User: The target's opening methionine stands out, a chain end that forms part of the binding site. The protein is the response regulator MprA from Pirellulaceae, paired with a 65-residue helical minibinder.

Target: MTPRLLISDDDQALRQSLAEAMERIGFEVILAADGQEAFEVLAVTPVHLALVDVHMPRLSGLQLIERLRESQLQLPCILMSAALDESIRHEAAAMRVFRIIGKPFRLAEIAKTVQLGLAEHYGWAG

Starting binder: PLAEIAKDPERRRFLISVFTHLRKVTLEELNRPDRDPGGDEEYYEALADVYRSLHAMIMEAKAAE

Structure prediction before any mutation:
């Protein structure tokens, strides 16, 4: 069964290279260039997990996840951030974000984190 | 935490199906005949780590049966 990911990041080069890397290890990838596009895509395209940059135009990654939770969508989400602080960590916990990964990251790190997110949400979900 | 995942047979089968698919595709990428041997050593090392992680998760899920 092919798992489907959303990758939402306004950095086109990173978005494209991450999509290619994840596709090479067996994922189907859906792309969004900002938080508003990501929200619109998720309304019509089911995915198993979302990789979301914290800092995006229109809607930040945290604002996107907040809107998803308000819409009763319990999609597992991983935040990607070049700068982490306690405010971001606190908000992410409140929104039930699975993990936060610091940029830059290695393929093995992001792939392992995605695998764990899938295991936690779909392995135990009824 | 992964040792506790597979208590439900339906969920265990879903994870095994997904991770078996990912393991297969990762192994195919590791074994590409047109692989650039000198240029991407770090990338192939990362793929090998991904493969090993997937294998371990599959074995752990199967052991919970």
């Amino acid at each position: 069964m092919t798992p489907r990911l959303l990758i939402s990041d306004d950095d086109q080069a990173l978005r494209q290279s991450l999509a290619e890397a994840m596709e090479r290890i067996g994922f189907e990838v859906i792309l969004a260039a900002d938080g508003q596009e990501a929200f619109e895509v998720l309304a019509v395209t089911p995915v198993h997990l979302a990789l979301v940059d914290v800092h995006m135009p229109r809607l930040s990654g945290l604002q996107l996840i907040e809107r998803l939770r308000e819409s009763q969508l319990q999609l597992p989400c991983i935040l990607m951030s070049a700068a982490l602080d306690e405010s971001i960590r606190h908000e992410a916990a409140a929104m039930r974000v699975f993990r936060i990964i610091g940029k830059p990251f290695r393929l093995a790190e992001i792939a392992k984190t995605v695998q764990l997110g899938l295991a936690e949400h779909y392995g135990w979900a009824g | 935490p992964l040792a506790e995942i597979a208590k439900d047979p339906e969920r265990r089968r879903f994870l095994i199906s997904v991770f078996t698919h990912l393991r297969k595709v990762t192994l195919e990428e590791l074994n590409r005949p047109d692989r650039d041997p000198g240029g991407d050593e770090e990338y192939y090392e990362a793929l090998a780590d991904v493969y090993r992680s997937l294998h371990a998760m599959i074995m752990e899920a199967k052991a919970a049966e």

Advisor: The binder's second helix lies along target Met1, Pro3 and Gly26, and its third runs beside target Leu107 through Leu116. All structures and binding effects here are computed, with no measurements behind them. Each candidate is compared with the incumbent, the best design so far.

User: Binder Leu15 rests on target Ala119, and Leu54 on target Gln115. Does editing Leu15 to Phe and Leu54 to His improve binding?

Advisor: No, predicted binding worsens. His54 hydrogen-bonds to Gln115, but Phe15 leaves Ala119 and only grazes target Gly123. The lost packing may outweigh the new bond, though either edit could be responsible.

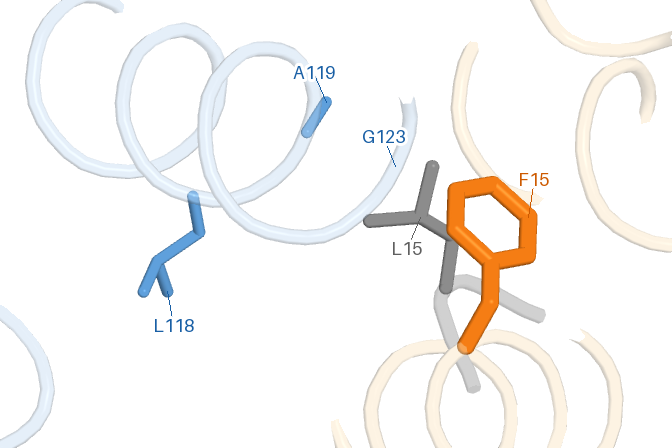
Leu15 to Phe near target Leu118, Ala119 and Gly123, with the old side chain gray, the new one orange and target residues blue. These views use one predicted model apiece and draw its polar contacts as dashes; the description keeps to bonds found in a majority of the models.

User: Binder Val25 touches target Ile25 and Gly26, while Ser53 hydrogen-bonds to target Gln115. Tell me if Val25 to Trp with Ser53 to Asn compromises binding.

Advisor: Yes, in the prediction it does. Trp25 reaches target Ala21, Ile25, Leu107 and Ile110, but the binder shifts and Asn53 loses the hydrogen bond. The bulky ring may win its contacts by displacing others.

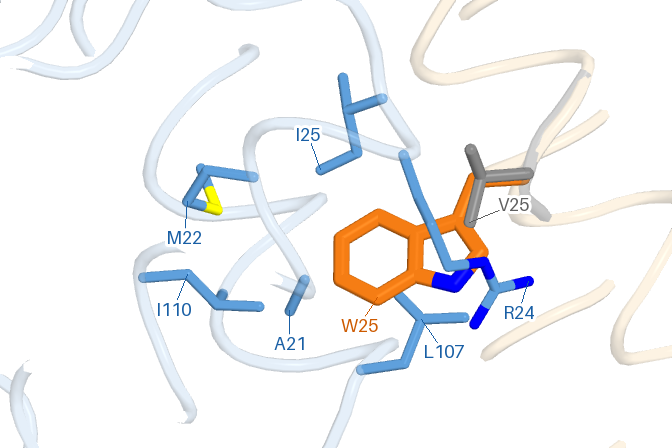
Val25 to Trp near target Ala21, Ile25, Leu107 and Ile110, with the old binder overlaid on the new pose.

User: Binder Ser17 hydrogen-bonds to the backbone of target Met1, and Thr26 brushes target Ile25. Which way does affinity move with Ser17 to Arg and Thr26 to Leu?

Advisor: Sharply downward, by prediction. No reliable bound arrangement emerges. Arginine may be too long to replace serine's close backbone bond, but the edits aren't separated.

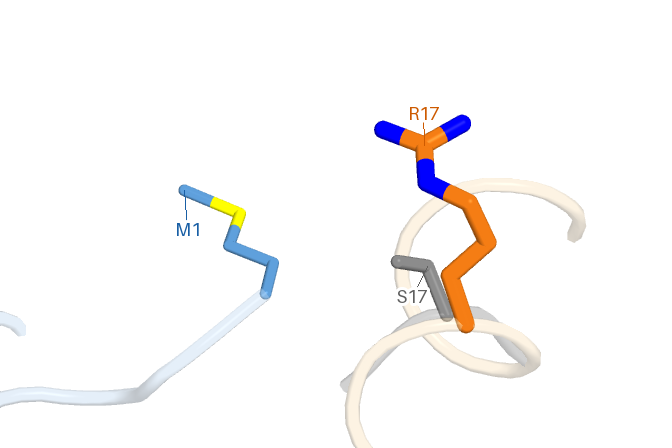
Ser17 to Arg beside target Met1, overlaid on the earlier pose.

User: Binder Phe19 lies against target Gln115, Leu118 and Ala119, while Asp49 grazes target Ala108. Are Phe19 to Met and Asp49 to Arg likely to hurt the interaction?

Advisor: Yes, they are expected to hurt badly, and the binder's placement becomes uncertain. Losing the ring could matter, as could adding positive charge near target Arg106 and Lys112.

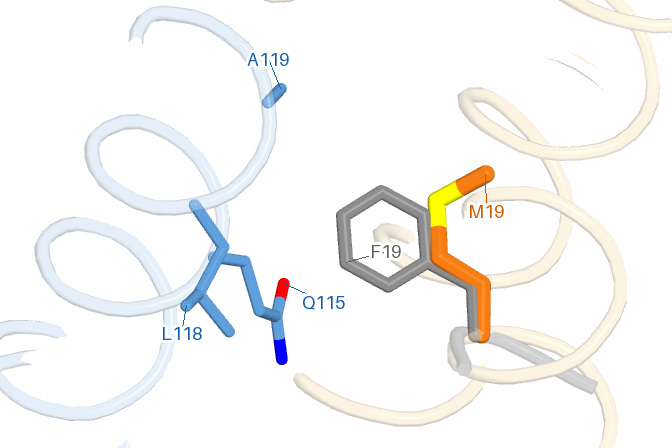
Phe19 to Met near target Gln115, Leu118 and Ala119, overlaid on the earlier pose.

User: Binder Val50 touches target Ala111. Is it true that Val50 to Ile would leave binding unaffected?

Advisor: No, predicted binding rises, and this becomes the incumbent. Ile50 keeps Ala111 and adds target Leu107 and Ala108, so the extra carbon probably fills spare hydrophobic space. Binder Asp49 also gains a salt bridge to target Lys112.

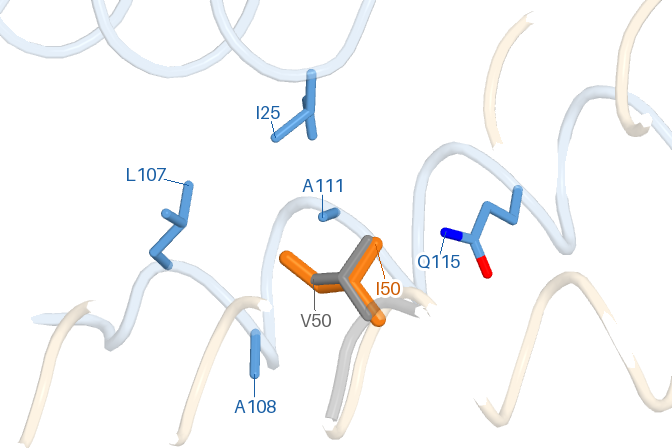
Val50 to Ile among target Leu107, Ala108 and Ala111.

User: Besides that bridge, Asp49 touches target Ala108; binder Ala61 has no lasting target contact. Is complex formation favored or disfavored by Asp49 to Glu with Ala61 to Leu?

Advisor: Favored in the model, so both edits join the incumbent. Glu49 bridges to target Arg106 as well as Lys112, plausibly thanks to its longer reach. Leu61 stays off the target, though an indirect contribution remains possible.

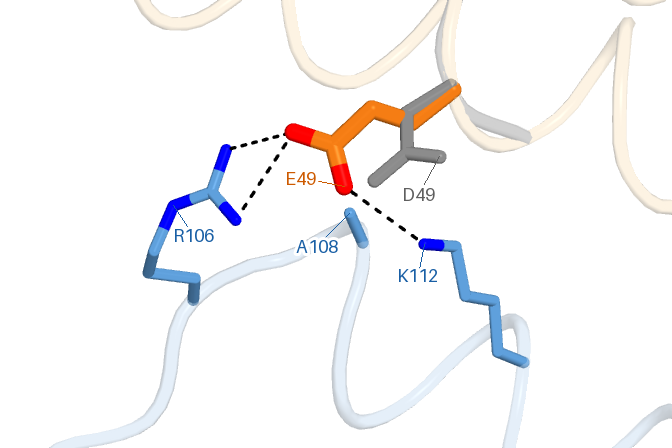
Asp49 to Glu beside target Arg106, Ala108 and Lys112.

User: Binder Val18 contacts target Met1 and Pro3, and Leu22 nestles against target Pro3, Gly26 and Phe27. Does Val18 to Ala with Leu22 to Tyr improve binding?

Advisor: No, predicted binding is far worse, with no trustworthy placement. Shrinking one side chain while enlarging its neighbor may spoil the fit around Pro3.

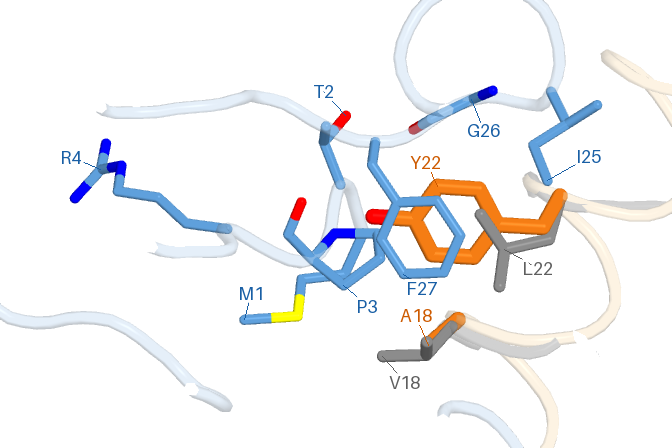
Leu22 to Tyr and Val18 to Ala near target Met1, Pro3, Gly26 and Phe27, overlaid on the earlier pose.

User: Tell me if Leu22 to Glu alone, at that same patch, compromises binding.

Advisor: Yes, severely, according to the prediction. The binder again finds no dependable position. A carboxylate probably pays heavily for giving up water among nonpolar neighbors.

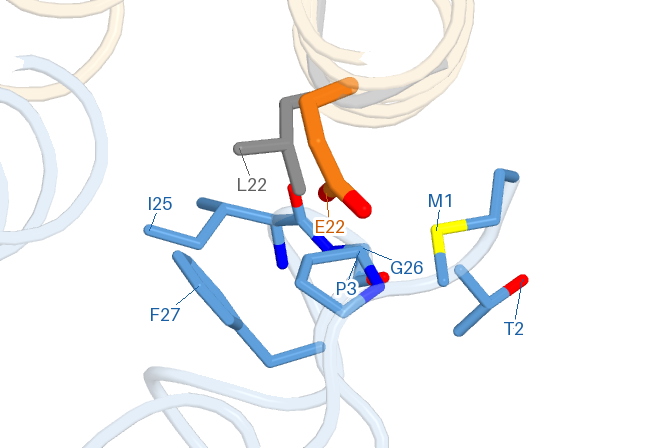
Leu22 to Glu near target Pro3, Gly26 and Phe27, overlaid on the earlier pose.

User: Binder Tyr43 leans on target Leu107. Where does affinity go with Tyr43 to Phe?

Advisor: Predicted affinity stays about level, so the incumbent stands. Phe43 keeps Leu107 and also touches target Arg24, suggesting that the hydroxyl is dispensable.

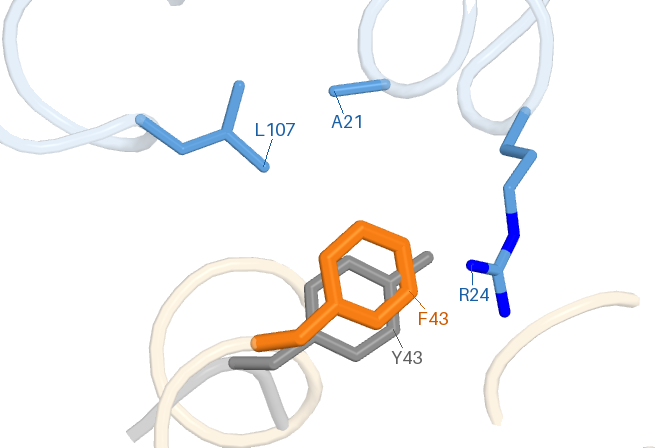
Tyr43 to Phe near target Arg24 and Leu107.

User: Binder Ala46 now sits against target Ala108. Is Ala46 to Ile likely to hurt?

Advisor: Yes, the predicted loss is large. Ile46 adds target Leu107, while binder Ser53 loses touch with target Lys112. Those contacts hardly explain the size of the drop; perhaps a bulky, β-branched side chain fits poorly here.

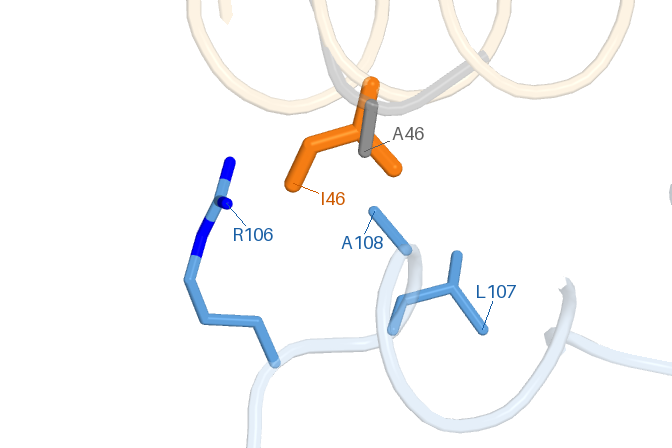
Ala46 to Ile beside target Arg106, Leu107 and Ala108.

User: Binder Glu29 touches target Arg24, and Ala46 still meets target Ala108. Would Glu29 to Asp with Ala46 to Asp leave binding unaffected?

Advisor: Yes, essentially, in the prediction, and neither edit is kept. Asp29 forms a salt bridge with Arg24. Asp46 bridges to target Arg106 and hydrogen-bonds to the backbone of target Leu107, but binder Glu49 loses Arg106. The acids may simply be trading one partner.

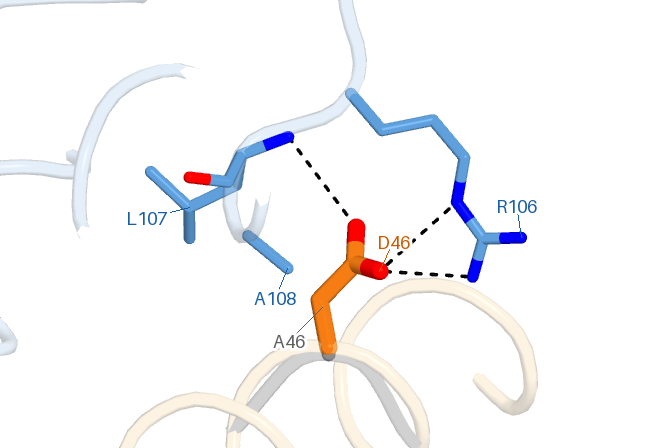
Ala46 to Asp beside target Arg106, Leu107 and Ala108.

User: Binder Ile5 touches target Gly123 and Trp124. Binder His21 lies against target Met1, Thr2 and Gly26, hydrogen-bonding to Thr2 and the Gly26 backbone. Is the complex favored or disfavored by Ile5 to Glu with His21 to Asn?

Advisor: Strongly disfavored in the model, which yields no convincing arrangement. Asparagine may be too short to span histidine's partners, and glutamate replaces a hydrophobic contact with a charge. Their shares are unknown.

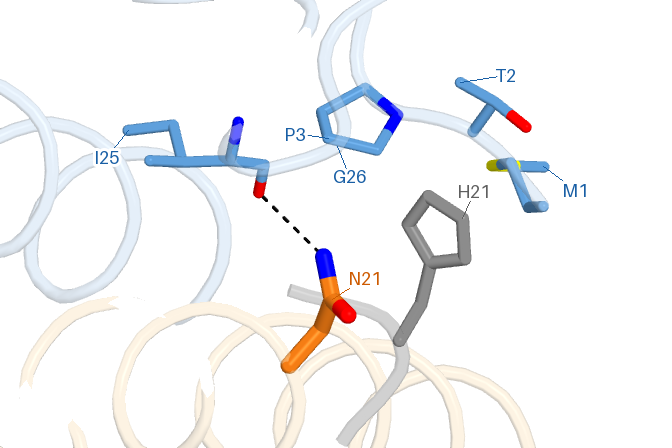
His21 to Asn near target Met1, Thr2 and Gly26.

User: Binder Ser17 bonds to the target's Met1 backbone, and Glu49 pairs with target Arg106 and Lys112. Does Ser17 to Asp with Glu49 to Arg improve binding?

Advisor: No, it is predicted to weaken. Asp17 only skims Met1, and Arg49 retains just target Ala108. Both edits remove polar links, and arginine is probably unwelcome beside two positive residues.

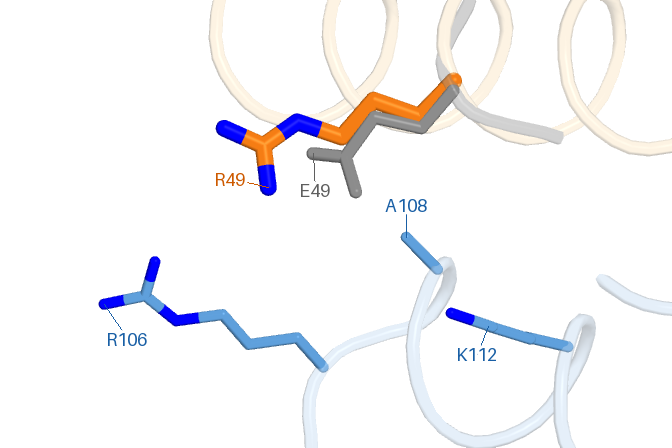
Glu49 to Arg near target Arg106, Ala108 and Lys112.

User: Binder Val25 still covers target Ile25 and Gly26. Tell me if Val25 to Ala compromises binding.

Advisor: No, computed binding is about the same, and the incumbent keeps valine. Ala25 holds Ile25 but lets go of Gly26, a contact that apparently contributes little.

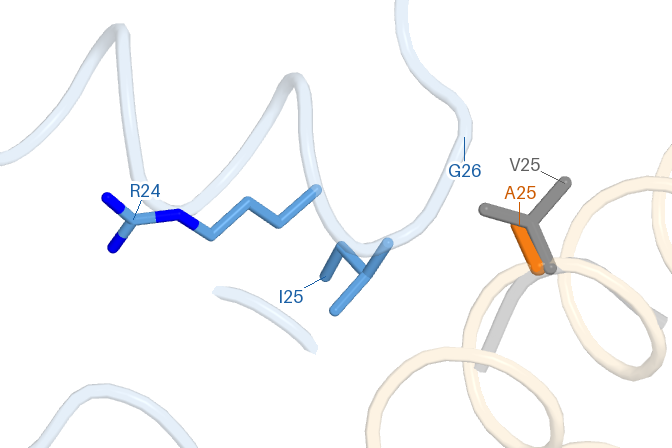
Val25 to Ala near target Arg24, Ile25 and Gly26.

User: Binder Phe19 meets target Gln115, Leu118 and Ala119, while Pro33 has no stable target contact. In which direction do Phe19 to Tyr and Pro33 to Gln move affinity?

Advisor: Upward, by prediction, and both enter the incumbent. Tyr19 lies against Gln115 and hydrogen-bonds to its backbone. Binder Arg11 gains a bond to the Ala119 backbone and Leu15 reaches Leu118, although Ile5 leaves target Gly123 and Trp124. The added hydroxyl is a plausible cause, but Gln33, still off the target, could help through the binder's own shape.

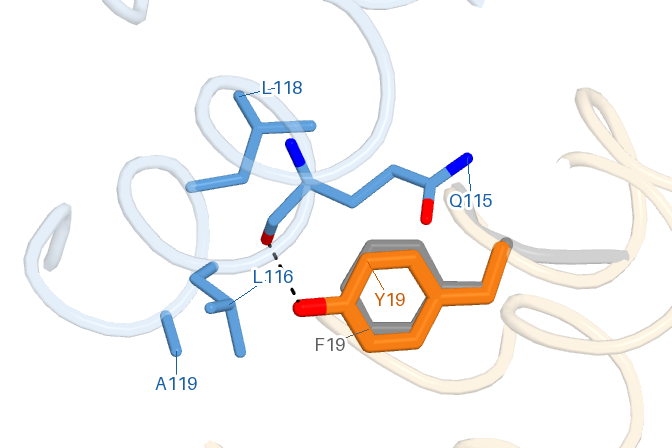
Phe19 to Tyr beside target Gln115, Leu118 and Ala119.

User: Binder Leu22 remains against target Pro3, Gly26 and Phe27. Is Leu22 to Phe likely to hurt the interaction?

Advisor: Yes, the model expects a large loss. Phe22 keeps those partners and adds target Gln115 and Leu118, but binder Ser17 loses its bonds to target Met1, and Phe14 leaves target His48. The ring may wedge the helix away. Together with the tyrosine and glutamate candidates, this suggests that both size and polarity matter here.

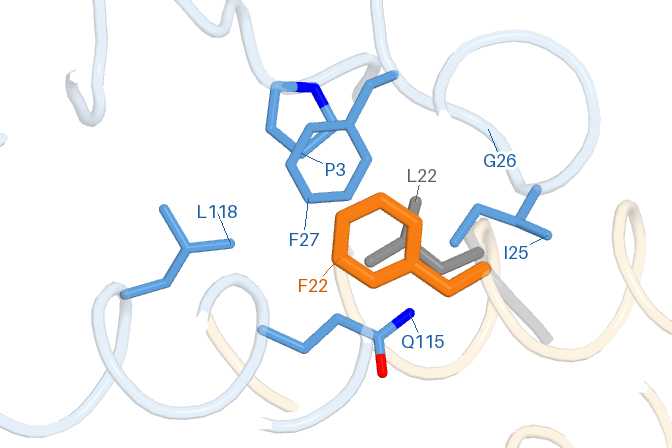
Leu22 to Phe among target Pro3, Gly26, Phe27, Gln115 and Leu118.

User: Binder Val18 touches target Met1 and Pro3. Is it true that Val18 to Leu would leave binding unchanged?

Advisor: No, predicted binding drops. Leu18 exchanges Met1 for target Leu118 and Tyr122, while binder Arg11 loses its backbone bond and Leu15 loses Leu118. The longer side chain probably crowds its neighbors.

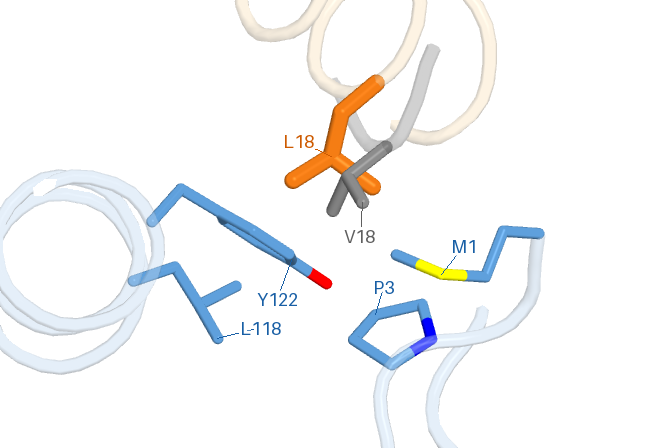
Val18 to Leu near target Met1, Pro3, Leu118 and Tyr122.

User: Binder Arg11 hydrogen-bonds to the backbone of target Ala119 and rests against target Tyr122. Is complex formation favored or disfavored by Arg11 to Tyr?

Advisor: Heavily disfavored in the prediction. Tyr11 loses the bond and scarcely reaches Tyr122. The binder shifts, with Ile5, Phe14 and Leu15 each giving up a contact. A rigid ring probably cannot copy arginine's flexible reach.

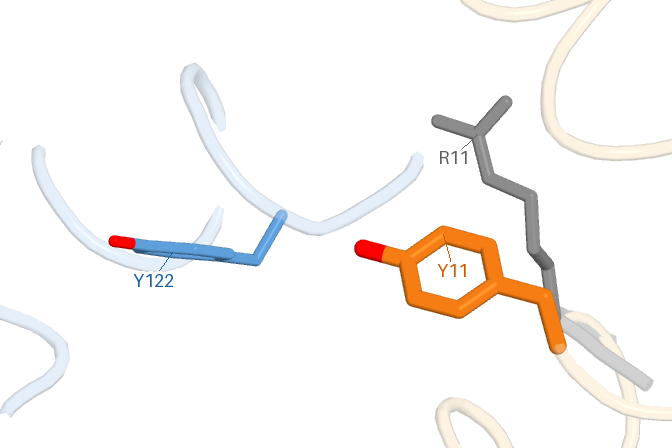
Arg11 to Tyr near target Tyr122, with the old binder overlaid on the new pose.

User: Which design comes out best, and what does this target want?

Advisor: The best carries Phe19 to Tyr, Pro33 to Gln, Asp49 to Glu, Val50 to Ile and Ala61 to Leu. It is predicted to bind far better than the start, with a confidently modelled interface.

Final binder: PLAEIAKDPERRRFLISVYTHLRKVTLEELNRQDRDPGGDEEYYEALAEIYRSLHAMIMELKAAE

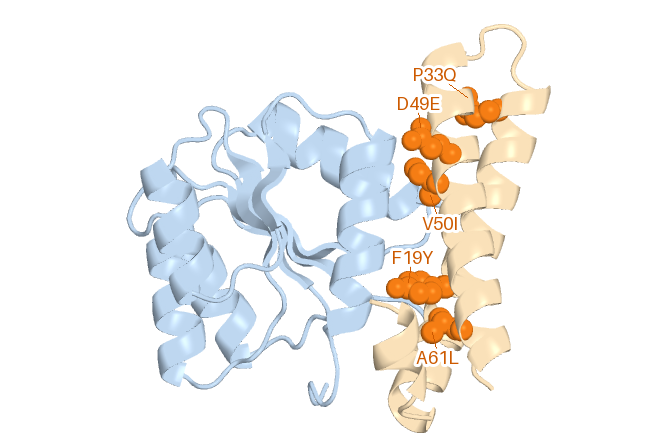
The whole final complex, target pale blue and binder pale orange, with side chains that differ from the start as orange spheres.

The predictions favor closely fitted aliphatic side chains: binder Val18 and Leu22 around target Pro3, and Ile50 against target Leu107, Ala108 and Ala111. They also favor hydrogen bonds to the target's backbone, from Arg11 to Ala119, Ser17 to Met1, His21 to Gly26 and Tyr19 to Gln115, along with Glu49 between target Arg106 and Lys112. Support for binder positions 17, 19, 21 and 49 comes only from paired edits.

Binder position 25 tolerates alanine, and 43 tolerates phenylalanine. The predictions argue against extra bulk at 18, rings or a negative charge at 22, tyrosine at 11, isoleucine at 46 and, less certainly, positive charge at 49. They favor added contacts that leave the existing backbone bonds in place.